# Side-chain preferences of a nanobody modelled against oyster lysozyme 3

The target is lysozyme 3 of the eastern oyster, Crassostrea virginica, a member of the enzyme class that cleaves bacterial cell walls. The site considered here consists mainly of helices and loops, and the binder is a nanobody.

Target sequence: SDAPCTNSGGVCQDDHLACHNGHYQSGLCTGGAHRRCCLTSASHTGSFSTGIVSQQCLQCICNVESGCKAIGCHFDVNSDSCGYFQIKEGYWHDCGSPGSSWRSCANDLACASKCVQAYMSRYIGFSGCSHSCESYARIHNGGPAGCKHTNTLGYWSHVHAQGCSHNSK

Starting nanobody sequence: EVQLVESGGGLVQPGGSLRLSCAASGFTDEFDRFSWVRQAPGKGLEWIGRILPGGDAIYNPSLKSLVTISRDNSKNTLYLQMNSLRAEDTATYYCARDDNRNYDFDYWGQGTTVTVSS

Modelled complex:
């Protein structure tokens, strides 16, 4: 079925057609190899919670962090990072502690993305950076000042490679 | 040189109130966030809450109704107000700076002990 595509907010169509403000992804649609999933930020209402971070930007970060899967908790430097967005417990508290617990929220896509939205809403203004996917990605990786620190540029290059641009939201 | 020094601990009766202070010096990063953390005898660390540079506080949900965290930037001092104290609030209380990237605490005070006992 086409559900893998439509559940992601995309439209299965012939890839000779333009996918405006988006990109094609193979493997999500039935039919021949040229019928692919057109994923656009404008059409993607998604499985992610809405907010200042676009669905496309959340998808890029999600892919980089976990392949966008509920991968559970894994030790990372000094403590566990959990779930779709590899959220640490302190991050979860900073986003308002949604859900029943940190670990369960991080492994639930709607809750985890709600947390990312709230985290960015809290910190983007303090950062002084533009309200862009690059800023959000670097803040996700490096904390409230991350969009100003060069040690988050490598992380941004990985998010960018997922299809998110410097000027996207 | 960076320093955090807690004070204000002591013996208090159940139902009482106490305000702890943390003098923070040598911190120049405008994004510095500070937490209050406690450790009851024989127990692990319990995060109480965090205060942001602008004065907004984020609390452990289980403790939110019991504590108020504030700061006085003119004195570089953080406060933890505790009310309606119970025996289970007996602990050593620390202030610590949050590491922005990994959410560990990279600078710690030496702690101040609060004992709640009749």
């Amino acid at each position: 079925s086409d559900a893998p595509c439509t559940n992601s907010g995309g439209v299965c169509q012939d890839d000779h057609l333009a996918c405006h403000n988006g990109h094609y992804q193979s493997g999500l649609c039935t039919g021949g190899a040229h019928r692919r999933c057109c994923l656009t930020s404008a059409s993607h209402t998604g499985s992610f919670s809405t907010g200042i971070v676009s669905q496309q930007c959340l998808q890029c970060i999600c892919n980089v962090e976990s392949g966008c899967k509920a991968i559970g908790c894994h030790f990372d430097v000094n403590s566990d990072s959990c779930g779709y967005f590899q959220i640490k417990e302190g991050y979860w508290h900073d986003c308002g502690s949604p859900g029943s617990s940190w670990r369960s929220c991080a492994n639930d896509l709607a809750c985890a993305s709600k947390c990312v939205q709230a985290y960015m809403s809290r910190y983007i203004g303090f950062s002084g950076c533009s309200h862009s996917c690059e800023s959000y990605a670097r803040i996700h990786n490096g904390g409230p000042a991350g969009c100003k620190h060069t040690n988050t540029l490598g992380y941004w290059s990985h998010v960018h490679a997922q299809g998110c641009s410097h000027n996207s939201k | 040189e960076v320093q955090l020094v807690e004070s204000g601990g002591g013996l208090v009766q159940p139902g009482g109130s106490l305000r702890l202070s943390c003098a923070a010096s040598g911190f120049t990063d405008e994004f510095d966030r500070f937490s209050w953390v406690r450790q009851a005898p024989g127990k692990g660390l319990e995060w109480i809450g965090r205060i942001l540079p602008g004065g907004d506080a984020i609390y452990n949900p289980s403790l939110k109704s019991l504590v108020t965290i504030s700061r006085d930037n003119s004195k570089n001092t953080l406060y933890l107000q505790m009310n309606s104290l119970r025996a289970e609030d007996t602990a050593t209380y620390y202030c610590a700076r949050d590491d922005n990237r990994n959410y560990d605490f990279d600078y710690w005070g030496q702690g101040t002990t609060v004992t709640v006992s009749s």

On the target, helices supply Gly90 to Asp94, Tyr119, Arg122, Tyr123, Phe126, Ser127, Asn141 and Gly142, while loops add Val77, Asn78, Lys88, Pro144 and Ala145. The nanobody meets this surface with its three variable loops (CDR1 to CDR3) and part of its framework. Numbering is sequential along each chain and follows no antibody scheme.

All structures and outcomes are computed, with effects judged by comparing predicted interfaces, and none is measured. Each variant is compared with the parent sequence, meaning the best design up to that point.

## Asn100Tyr

Asn100, in CDR3, rests against the target's Pro144. With tyrosine in its place, the nanobody is predicted to bind worse, and the edit is dropped. The new residue has no reliable modelled position, so it is only an inference that the ring is too bulky for the space beside the proline.

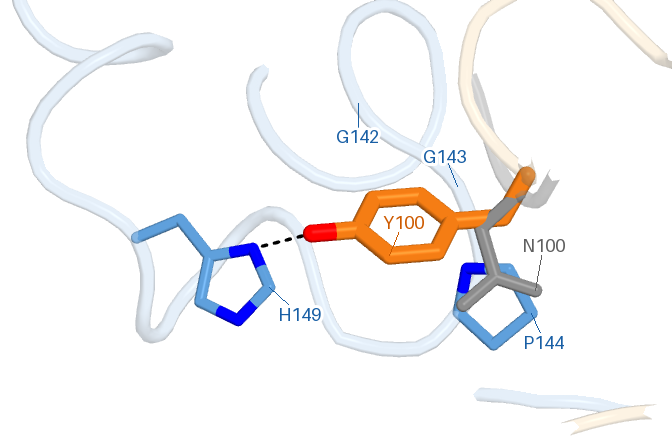
Asn100Tyr, with the old side chain in gray, the new one in orange, and target residues Gly142, Gly143, Pro144 and His149 in blue. Dashes in these pictures mark polar contacts in a single prediction; a bond that most other predictions lack is treated as absent in the text.

## Phe31Leu

This CDR1 edit substitutes leucine for a phenylalanine that lies against the target's Phe126, Ser127 and Ala145. Predicted affinity decreases, so Phe31 stays. The model cannot place the leucine with confidence; plausibly a smaller aliphatic group covers this patch less well than a flat aromatic ring.

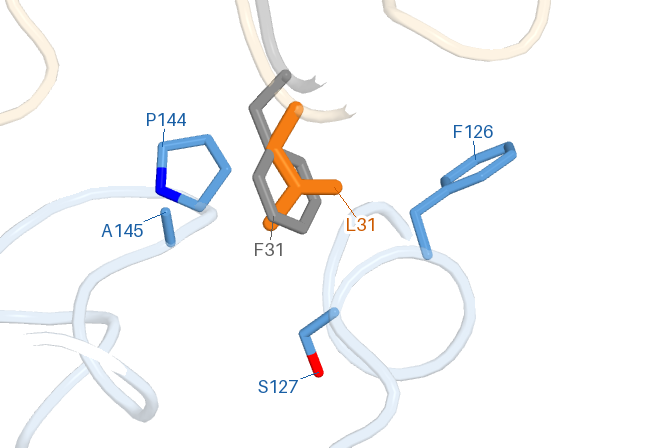
Phe31Leu beside target residues Phe126, Ser127, Pro144 and Ala145.

## Asp104Tyr

Asp104 of CDR3 touches the target's Asn78 and forms a hydrogen bond with it. When it becomes tyrosine, the modelled interface improves slightly, and the edit enters the parent sequence. Tyr104 leans on Asn78 without the hydrogen bond. Nearby, the binder's Arg101 gains a hydrogen bond to the backbone of target Asn141, and the binder's Asn102 reaches target Lys88, so the benefit may come from a small resettling of the loop.

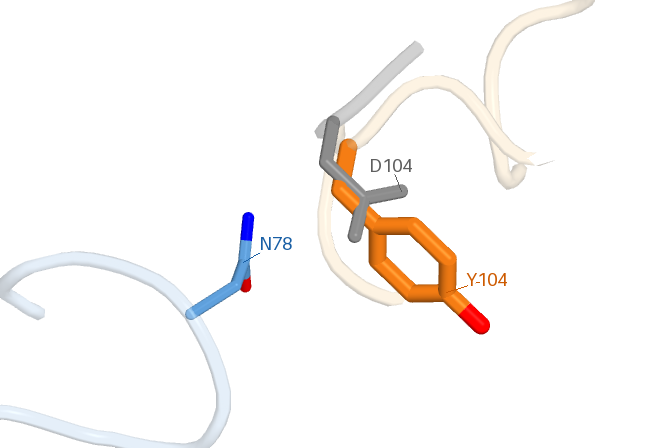
Asp104Tyr next to the target's Asn78.

## Asn100Tyr alongside Tyr104

Tyrosine again replaces Asn100, the neighbour of target Pro144, now in a loop that carries Tyr104. The variant underperforms by a wide margin in silico and is set aside. Once more no dependable geometry emerges, consistent with the idea that a large ring fits poorly here in either background.

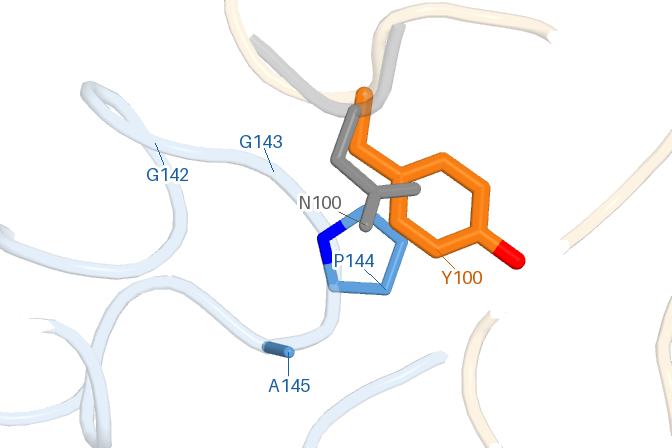
Asn100Tyr with target residues Gly142, Gly143, Pro144 and Ala145.

## Arg33Ile

In CDR1, Arg33 forms a salt bridge with the target's Asp94, hydrogen-bonds to its Tyr123 and touches its Pro144. The isoleucine variant is predicted to bind far worse, and the parent sequence is unchanged. Its contacts are too uncertain to read. The edit both removes polar interactions and introduces a branch close to the backbone, and this result alone cannot say which matters.

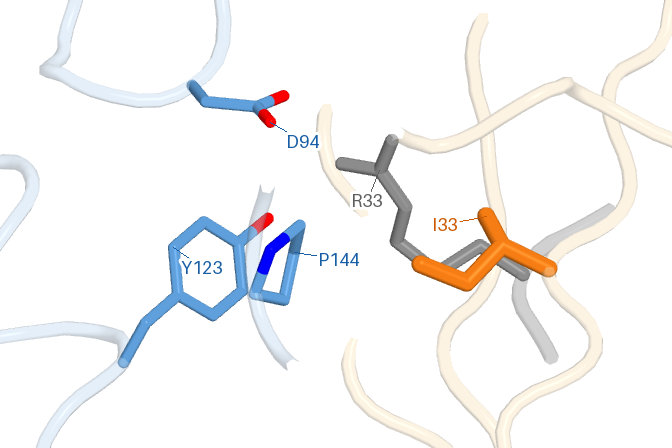
Arg33Ile among target residues Asp94, Tyr123 and Pro144.

## Pro53Met

Pro53, a CDR2 residue in contact with the target's Phe126, is exchanged for methionine. The modelled interface deteriorates, and proline is retained. No trustworthy placement is obtained for Met53. Because proline restricts the backbone, it may hold this loop in a shape that a flexible residue does not maintain.

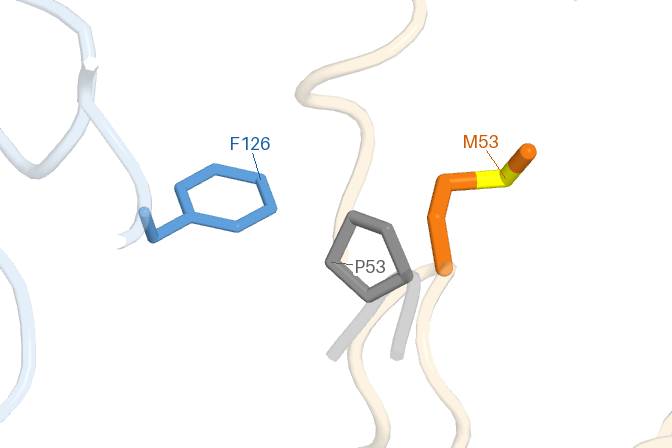
Pro53Met beside the target's Phe126.

## Asn102Tyr

Asn102 in CDR3 sits against the target's Val77 and Lys88 and makes a backbone hydrogen bond to its Asn78. With tyrosine here, predicted affinity increases slightly, and the edit is carried forward. Tyr102 keeps the same partners and the backbone bond. No new contact explains the gain, although the ring may cover the valine and the aliphatic stem of the lysine more fully.

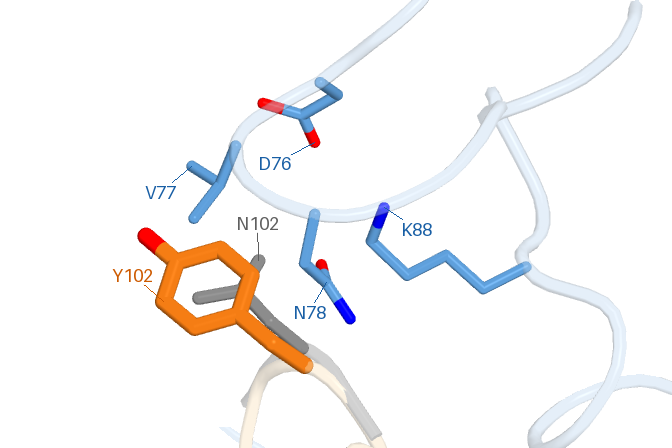
Asn102Tyr with target residues Asp76, Val77, Asn78 and Lys88.

## Ile58Val

Valine shortens by one carbon the CDR2 residue Ile58, which touches the target's His93, Asp94 and Arg122. This variant slightly outperforms the parent sequence in silico and replaces it. Val58 touches only His93, but other contacts shift. The binder's Glu30 and Phe31 reach target Phe126 and Pro144, respectively, and its Arg50 hydrogen-bonds to the backbone of target Gly90. Target Tyr123 loses its hydrogen bond from Arg33 and its contact with Leu52. The smaller side chain may let the nanobody seat a little differently.

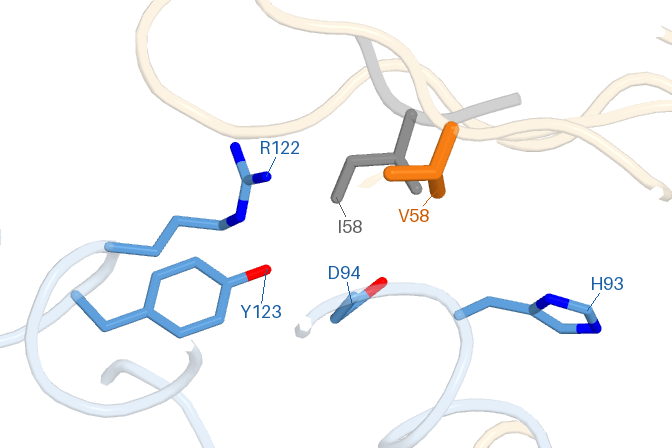
Ile58Val near target residues His93, Asp94, Arg122 and Tyr123.

## Tyr103Leu

Tyr103 of CDR3 lies against the target's Gly90, Tyr91 and Asp94, with hydrogen bonds to Asp94 and Tyr119. Leucine at this position is predicted to bind worse and is not adopted. Leu103 instead meets target Val77, Lys88 and Asn78, while the binder's Tyr102 takes over contacts with Gly90, Tyr91 and Asp94. The binder's Glu30, Arg50 and Pro53 also lose interactions. That the neighbouring tyrosine moves in suggests that this part of the site favors a ring bearing a hydroxyl group.

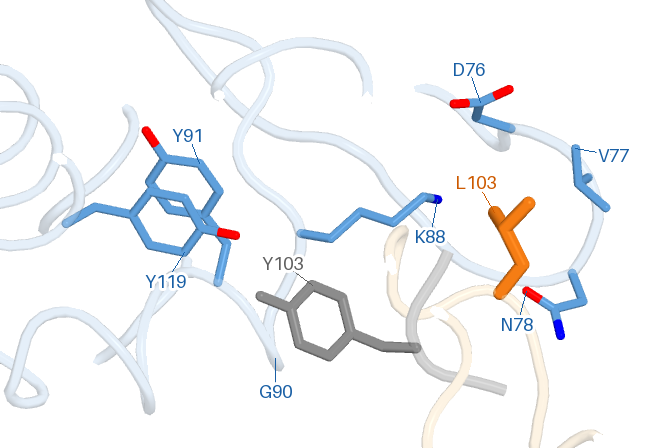
Tyr103Leu with target residues including Val77, Asn78, Lys88, Gly90, Tyr91 and Tyr119.

## Arg101His

Histidine replaces Arg101, a CDR3 residue that touches the target's Asn141 and Gly142 and hydrogen-bonds to the side chain and backbone of Asn141. Predicted affinity decreases sharply, so arginine remains. His101 keeps these contacts except the side-chain bond, but the binder's Glu30 and Pro53 part from target Phe126, and its Tyr102 from target Lys88. A rigid ring may fit awkwardly here and disturb the wider interface.

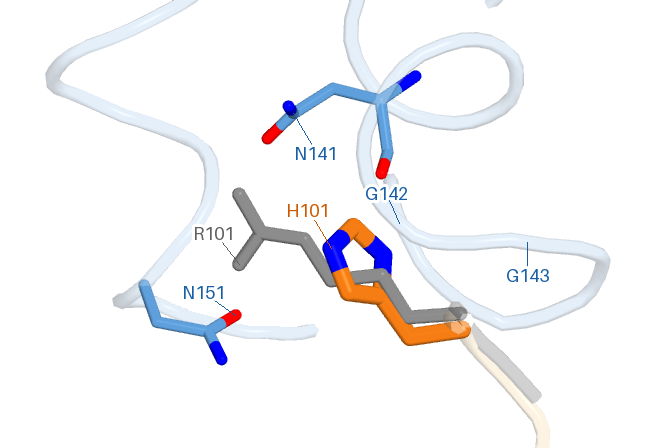
Arg101His beside target residues Asn141, Gly142, Gly143 and Asn151.

## Arg33Met

In the current parent sequence, Arg33 still pairs with the target's Asp94 and touches its Pro144. On substitution with methionine, the modelled interface improves greatly, and the edit is kept. Met33 only grazes target Asp94, Tyr123 and Pro144, so its contacts do not explain the gain. One possibility is that a neutral, unbranched chain avoids the cost of burying a charge, while the binder's Arg50 already provides Asp94 with a partner.

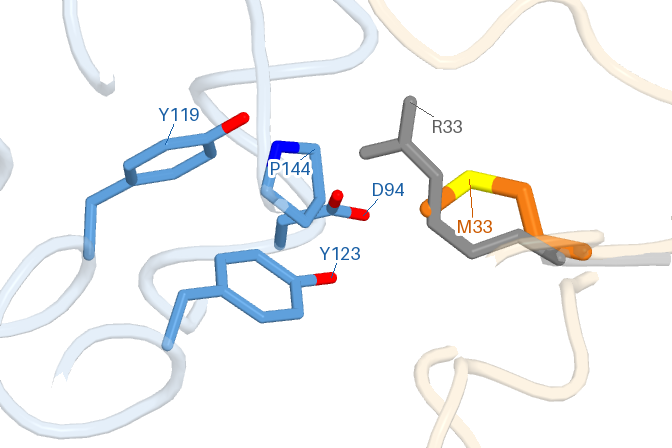
Arg33Met among target residues Asp94, Tyr119, Tyr123 and Pro144.

## Met33Ile

Met33, in light contact with the target's Asp94, Tyr123 and Pro144, is changed to isoleucine. The variant is predicted to bind far worse and is discarded. The model again fails to settle on a position for Ile33. Since methionine also lacks the salt bridge, the likelier fault in both isoleucine variants is shape, with the branch at the beta carbon crowding its surroundings.

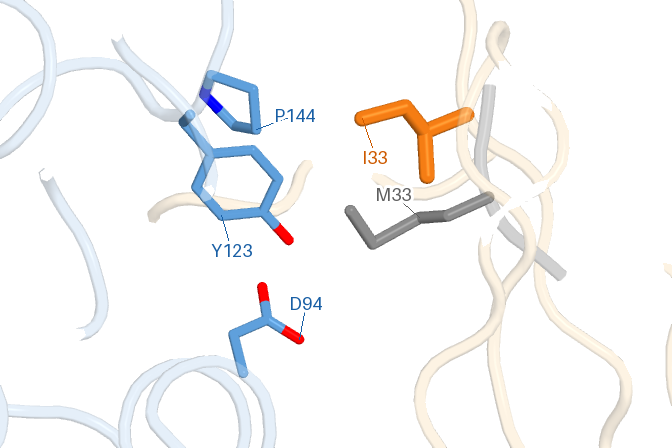
Met33Ile with target residues Asp94, Tyr123 and Pro144.

## Phe31Ile

Phe31 now spans the target's Phe126, Ser127, Pro144 and Ala145. With isoleucine in this CDR1 position, the modelled interface deteriorates severely, and phenylalanine is retained. The new contacts cannot be assigned reliably. Taken with the leucine variant, the result suggests that hydrophobicity alone is insufficient and that the patch favors a broad aromatic face.

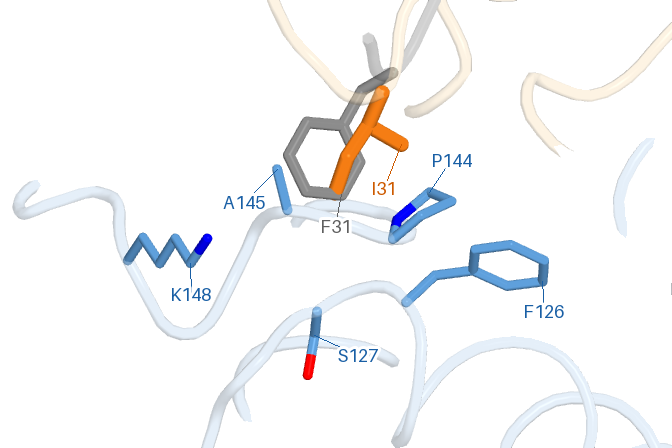
Phe31Ile near target residues Phe126, Ser127, Pro144, Ala145 and Lys148.

## Arg101Leu

Leucine takes the place of Arg101, which hydrogen-bonds to the target's Asn141 and lies over its Gly142. Predicted affinity is essentially unchanged, and the parent sequence stands. Leu101 keeps only the Gly142 contact, and the binder's Tyr103 loses its hydrogen bond to target Tyr119. The bonds to Asn141 thus appear dispensable, which points to shape as the difficulty for histidine, although that variant has a different parent sequence.

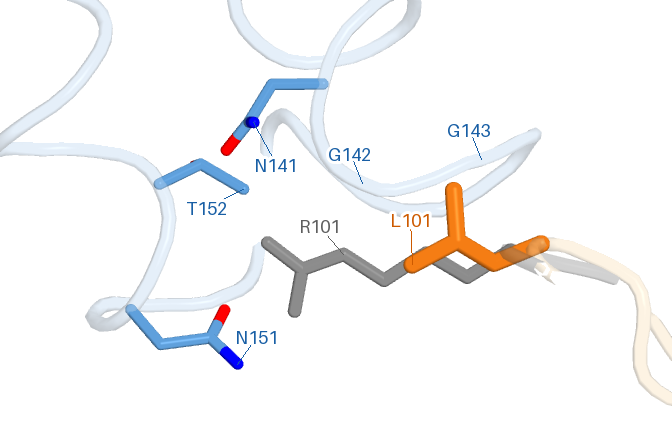
Arg101Leu with target residues Asn141, Gly142, Gly143, Asn151 and Thr152.

## Tyr102Val

Tyr102 covers the target's Val77 and Lys88 and bonds through its backbone to target Asn78. The valine variant underperforms heavily in silico, so tyrosine stays. No convincing arrangement is predicted for Val102. As asparagine is only slightly behind tyrosine here, loss of the ring seems an insufficient reason, and beta branching may instead distort CDR3.

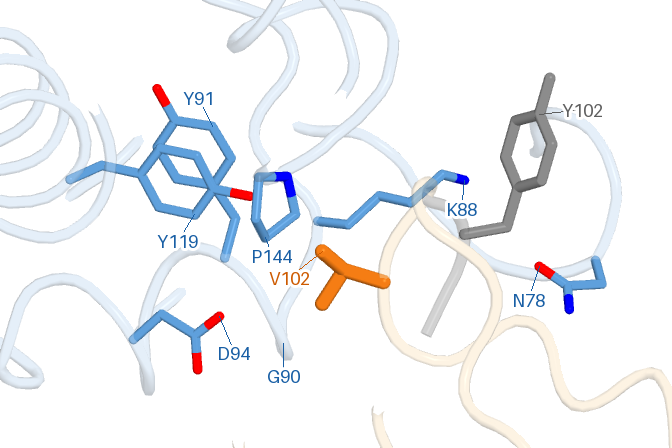
Tyr102Val with target residues including Asn78, Lys88, Gly90, Tyr91 and Asp94.

## Val58Thr

Val58 touches the target's His93 and Asp94 in the parent sequence, and threonine swaps one of its methyl groups for a hydroxyl. Predicted affinity decreases steeply, and the edit is rejected. Thr58 keeps these contacts and adds a hydrogen bond to the His93 backbone, while the binder's Arg50 and Pro53 gain contacts with target Asp94 and Pro144, respectively. However, the salt bridge between binder Asp56 and target Arg122 disappears. That loss, with the cost of stripping water from a hydroxyl, may outweigh the additions.

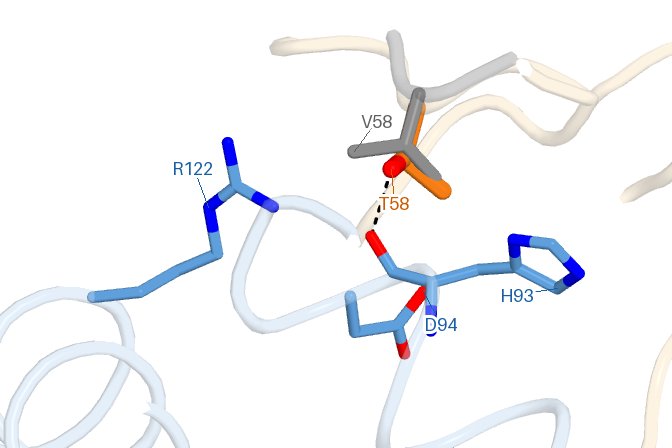
Val58Thr beside target residues His93, Asp94 and Arg122.

## Arg33Met, Ile58Val, Asn102Tyr and Asp104Tyr together

The best design carries these four edits and is predicted to bind far better than the starting nanobody, with a confidently modelled interface. Arg33Met gives the one large step, and each of the others a slight one.

Final nanobody sequence: EVQLVESGGGLVQPGGSLRLSCAASGFTDEFDMFSWVRQAPGKGLEWIGRILPGGDAVYNPSLKSLVTISRDNSKNTLYLQMNSLRAEDTATYYCARDDNRYYYFDYWGQGTTVTVSS

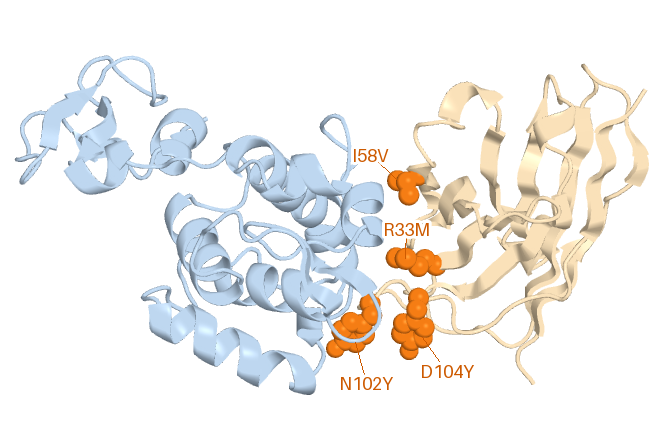
The whole final complex, with the target in pale blue, the binder in pale orange and the side chains that differ from the start as orange spheres.

Against this target, the predictions favor aromatic residues in CDR1 and CDR3. Phe31 covers the target patch around Phe126 and Pro144, and Tyr103 offers both a ring and a hydroxyl to target Tyr91, Asp94 and Tyr119. Tyrosines at binder positions 102 and 104 add modestly around target Val77, Asn78 and Lys88. In CDR2, the predictions favor proline at 53 and a small nonpolar residue at 58. The binder's Arg50 and Asp56 form salt bridges with target Asp94 and Arg122, and its Trp47 meets target His93, although no edit tests these residues.

At binder position 33, flexible, neutral methionine is preferred even to a salt-bridging arginine, and position 101 accepts arginine or leucine. The predictions disfavor tyrosine at 100, histidine at 101, threonine at 58, beta-branched residues at 33 and 102, and aliphatic replacements for the rings at 31 and 103. Overall, they appear to reward a side chain whose shape and polarity suit its surroundings more than one that simply adds a hydrogen bond.